The target is a DUF6916 domain-containing protein from Pseudomonas.

Target sequence: MSAVDEFPMPSRAQLMAADPAGFKLQVGPGEHIAVELVDLRDGLGMSDEYECFAAIFALPQGVRLPQAVFRLTASDACQWLVLMTPMMPLRDGRHALQMVIHALRTAHP

Starting minibinder: MKLKEEMENAEEYLKLSKKTGNPVTTLNLEVTKEELEEVLEEVKELQESDNELFRYHLEAEVWEDEDGVTYVNIHYPVKRR

Nothing here was measured in the lab: the structures and the effects on binding are all computational predictions.

The first round tried A10N, which outperformed the starting design in silico. Position 10 lies in a binder loop, and neither alanine nor asparagine kept a steady contact with the target. Asparagine can adopt backbone angles that suit turns, so it may have helped the loop, but the contacts offered no explanation. This design became the reference.

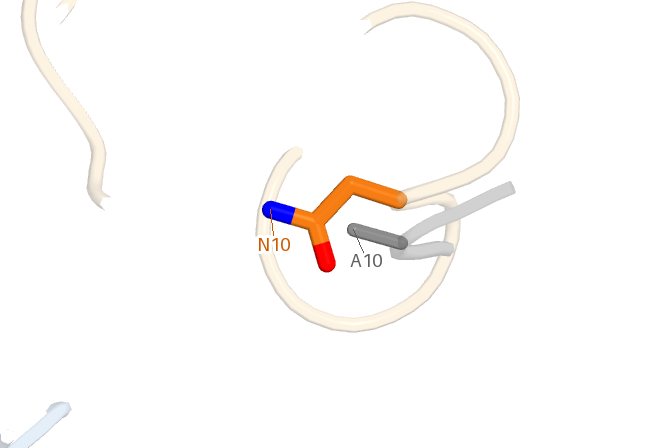
A10N, with the old side chain in gray and the new one in orange; target residues, blue in these close-ups, are too distant to appear here. Here and below, any dashes link polar atoms that lie close in one sampled model; a bond that most other predictions lack is treated as absent in the text.

Next came N10D, which was predicted to bind more weakly. Aspartate has nearly the shape of asparagine but carries a negative charge, and it too stayed clear of the target. Farther along the binder, Thr20 lost its contact with the target's Met9, though the link to the substitution was unclear. Asn10 stayed.

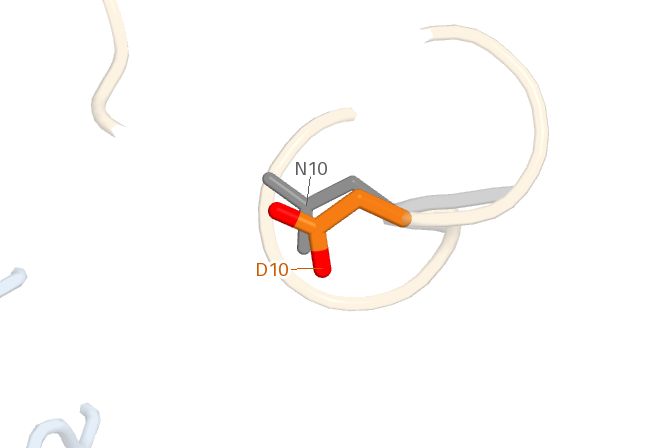
N10D, with no target residue near enough to be drawn.

L16F, in the binder's second helix, was superior by the score. In the reference, Leu16 rested against the target's Val69, Val82 and Leu83. Phenylalanine kept all three and also reached Leu81, suggesting that the larger ring covered this hydrophobic patch more fully. Elsewhere, the binder's Tyr71 gained a hydrogen bond to the target's Arg64, while the binder's Asn22 lost its contact with Met9 and its hydrogen bond to the His102 backbone. Phe16 was carried forward.

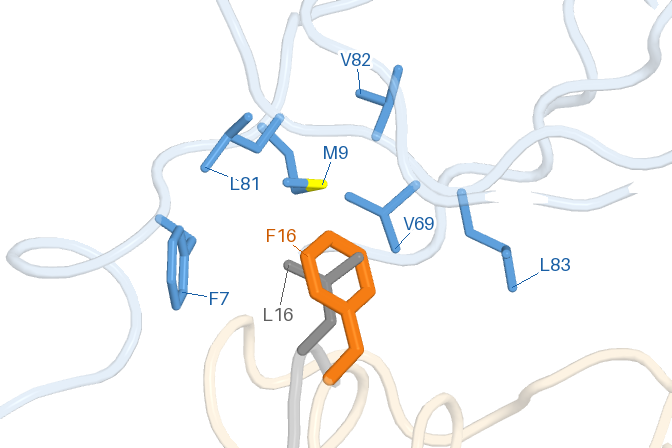
L16F beside target residues Phe7, Met9, Val69, Leu81, Val82 and Leu83.

With Y13M, one turn earlier on that helix, predicted binding was about the same. Tyr13 had touched the target's Gln67, Ala68, Val69 and Leu83 and hydrogen-bonded to the Gln67 backbone. Methionine retained only the packing against Gln67 and Leu83. A flexible hydrophobic side chain was apparently enough here, but the reference kept its tyrosine.

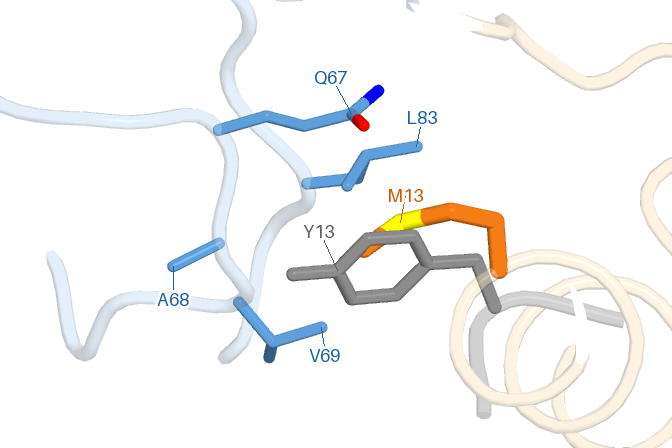
Y13M with the target's Gln67, Ala68, Val69 and Leu83.

E61K underperformed in silico and was dropped. Glu61, on the binder's second strand, had formed a hydrogen bond with the target's Gln98. Lysine lost that bond and put a positive charge near the target's Arg41, and both changes could have contributed. The binder's Asn28 also lost contact with Gln67 and Pro86, and the bond between its Tyr71 and the target's Arg64 disappeared.

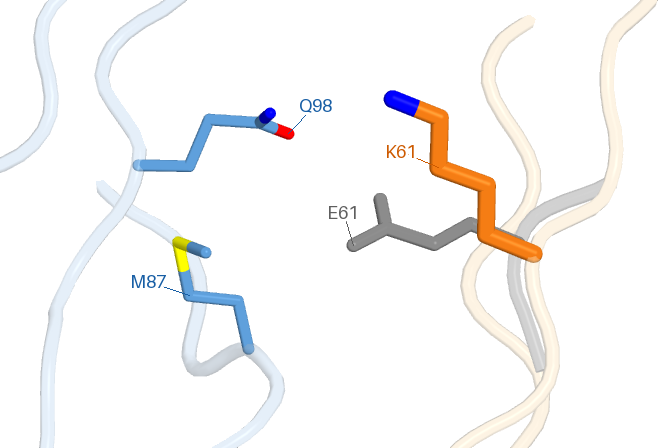
E61K near Met87 and Gln98 of the target.

The model predicted tighter binding for P23N, in the loop leading into the binder's first strand. Pro23 had leaned on the target's Met46, Tyr50 and His102. Asparagine gave up Tyr50 but made a backbone-to-backbone hydrogen bond with His102, along with a further hydrogen bond to that residue's main chain. Proline has no amide hydrogen to donate, so replacing it plausibly let the loop pair with the target's strand.

The neighboring binder residues shifted too. Asn22 recovered its contacts with Met9 and the His102 backbone, and Val24 gained packing against Val100. On the other hand, Tyr13 lost its hydrogen bond to Gln67, and Lys19 and Thr20 no longer touched the target's Phe7. The design with Asn23 became the reference.

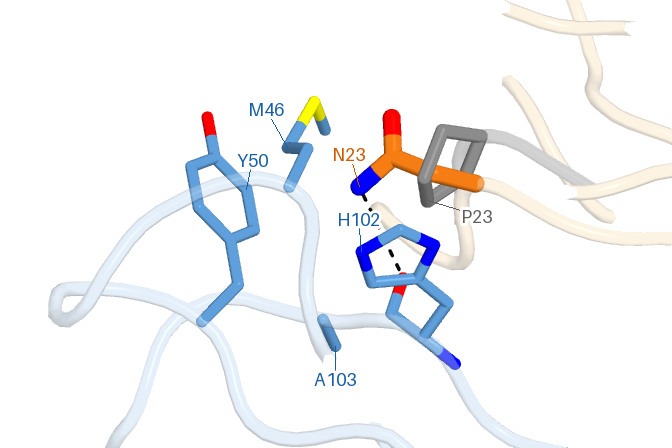
P23N alongside the target's Met46, Tyr50, His102 and Ala103.

D67E left the score essentially unchanged. The binder's Asp67, in a loop, had only grazed the target's Arg64, and the longer glutamate found no lasting partner. The adjacent Glu66 also lost its salt bridge to that arginine, which suggests that this ion pair was not essential on its own. Asp67 was retained.

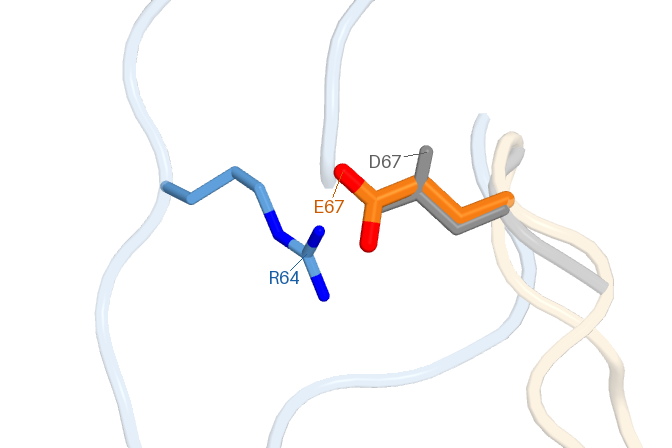
D67E and the target's Arg64.

In the following round, E64S performed on a par with the reference in silico. Both glutamate and serine, on the binder's second strand, merely brushed the target's Pro89, so there was little interaction to lose. The binder's Thr20 regained contact with Phe7 without any clear benefit, and the substitution was not kept.

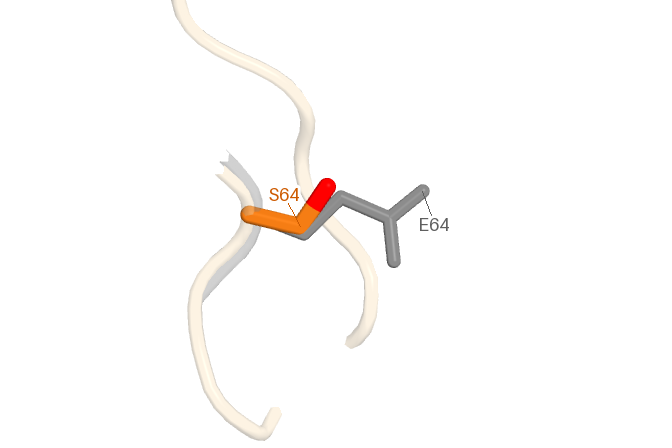
E64S, with no target residue within drawing distance.

V24F was predicted to bind far more weakly. Val24, on the binder's first strand, had nestled against the target's Val100, Ile101 and His102. Phenylalanine still touched Val100 and His102 but lost Ile101, and new contacts from the binder's His57 to Leu44 and Met46 did not make up for the change. The likely reading is that this site suits a compact, branched side chain and has too little room for a ring. The reference kept Val24.

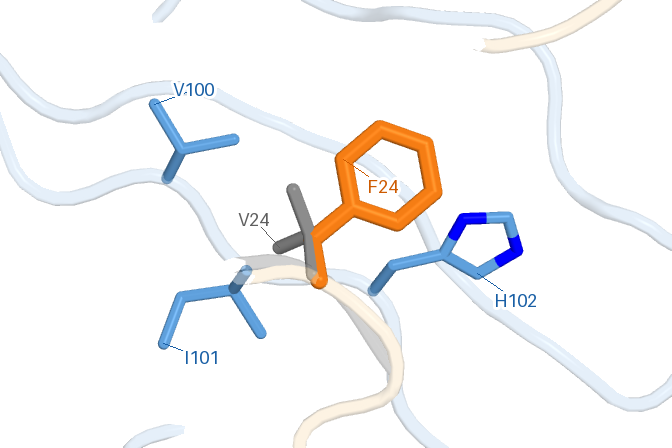
V24F against target residues Val100, Ile101 and His102.

Two residues along the same strand, T26K was far inferior by the score. Thr26 had made a backbone hydrogen bond to the target's Gln67 and sat against Thr85. Lysine kept Thr85, reached Val100 and hydrogen-bonded to Gln98, but the backbone bond was gone, as was the bond from the binder's Glu61 to Gln98. A long, charged side chain probably disturbed the strand pairing and competed for the partner of Glu61. Despite its new contacts, it was discarded.

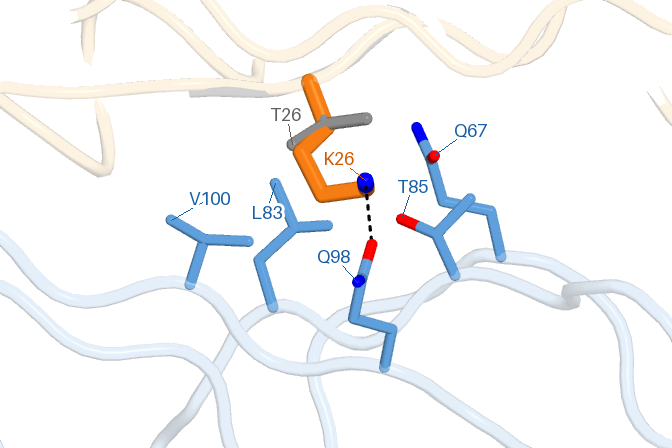
T26K among the target's Gln67, Leu83, Thr85, Gln98 and Val100.

N23L made no appreciable difference to predicted binding. Leucine preserved the backbone-to-backbone hydrogen bond with the target's His102 and the packing against Met46 and His102. It lost asparagine's additional hydrogen bond but restored contact with Tyr50. That two such different side chains did equally well suggests that their advantage over proline lay in the main chain. Asn23 remained in the reference.

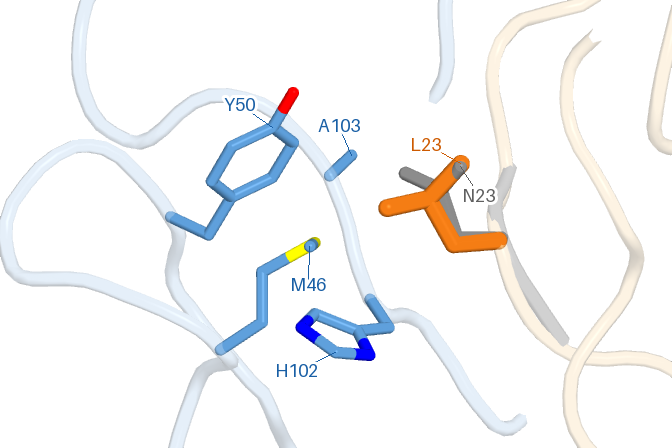
N23L with Met46, Tyr50, His102 and Ala103 of the target.

The score was also about level for D65Q, on the binder's second strand. Asp65 had formed a salt bridge with the target's Arg64, whereas glutamine hydrogen-bonded to the arginine and lay against it. A neutral polar partner seemed able to stand in for the charged one, perhaps because the acidic Glu66 was next door. Asp65 was left in place.

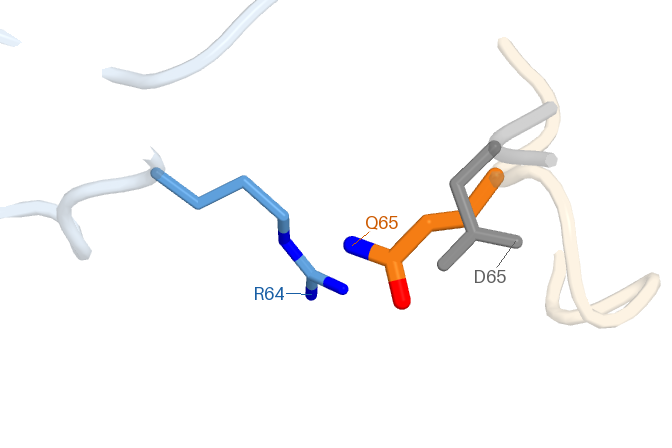
D65Q next to the target's Arg64.

E61W underperformed the reference by a wide margin in silico and was set aside. Tryptophan lost the glutamate's hydrogen bond to the target's Gln98 and made no stable contact in return. Since lysine had also lost this bond, charge repulsion alone could not account for both results. The position appears to favor a hydrogen-bond acceptor, and the ring's bulk may have added to the cost.

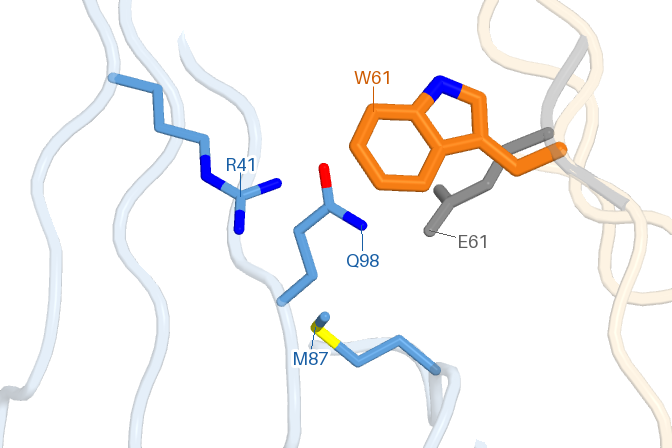
E61W with target residues Arg41, Met87 and Gln98.

For W63Y, predicted binding barely moved. Trp63, on the binder's second strand, had spanned the target's Pro86, Met87, Met88 and Pro89. The smaller tyrosine covered the first three and missed Pro89. Either aromatic ring evidently gave this nonpolar stretch enough cover, and Trp63 stayed.

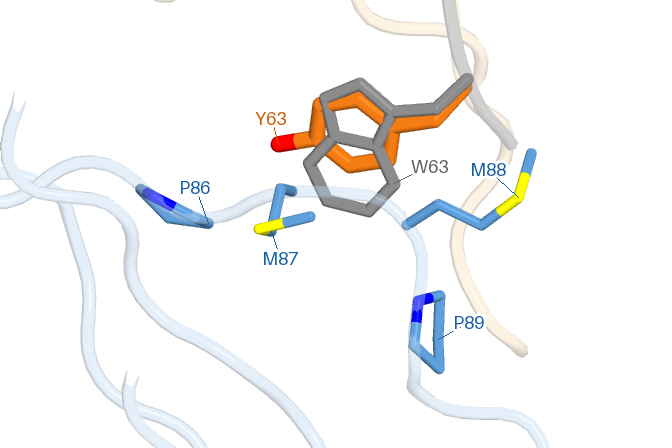
W63Y beside the target's Pro86, Met87, Met88 and Pro89.

L27T proved inferior by the score. Leucine and threonine, on the binder's first strand, each had only a glancing contact with the target's Gln67, and the binder's Thr20 even regained Phe7, so the interface did not explain the drop. Because side chains alternate sides along a strand, Leu27 may help pack the binder's own core, a job less suited to a small polar residue. Leucine was kept.

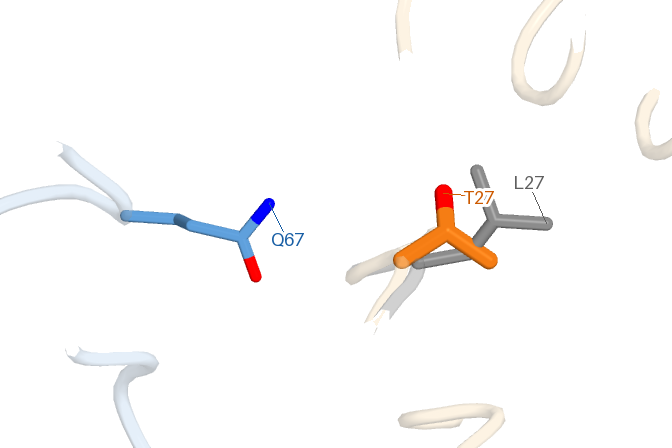
L27T near Gln67 of the target.

K19Y, in the binder's second helix, was about equal to the reference in silico. Lys19 had made only fleeting contact with the target's Asp5, and tyrosine had no consistent contact at all. The position seemed to contribute little with either residue, and the substitution was not adopted.

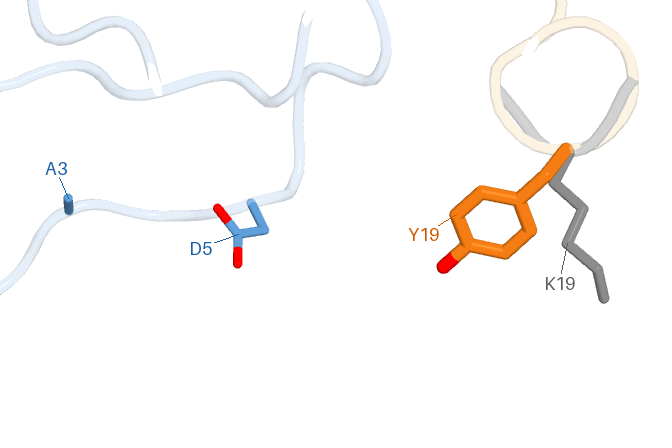
K19Y with the target's Ala3 and Asp5.

The best design overall was A10N+L16F+P23N, which was predicted to bind far more tightly than the starting minibinder, with a confidently modelled interface.

Final sequence: MKLKEEMENNEEYLKFSKKTGNNVTTLNLEVTKEELEEVLEEVKELQESDNELFRYHLEAEVWEDEDGVTYVNIHYPVKRR

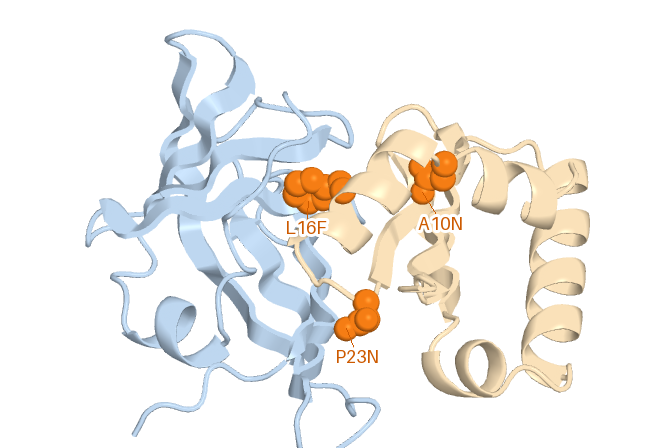
The final complex, with the target in pale blue, the binder in pale orange and the side chains that differ from the start as orange spheres.

For this target, the predictions favor a binder that combines hydrophobic cover with backbone pairing. Binder position 16 did better with phenylalanine than leucine against the target's Val69, Leu81, Val82 and Leu83, while position 13 accepted tyrosine or methionine. Position 23 favored a residue able to pair its backbone with His102, with asparagine and leucine both serving. Compact side chains were preferred just after it: valine at 24 against Val100, Ile101 and His102, and threonine at 26, where the backbone bonds to Gln67.

On the binder's second strand, the predictions favor glutamate at 61 to meet the target's Gln98, an aromatic ring at 63 over Pro86 to Met88, and an acidic or amide side chain at 65 facing Arg64. Binder positions 19, 64 and 67 were indifferent to the substitutions tried, whereas Asn10 and Leu27 mattered despite having little or no target contact. The computed results argue against proline at 23, a bulky ring at 24 or 61, lysine at 26 or 61, aspartate at 10 and threonine at 27.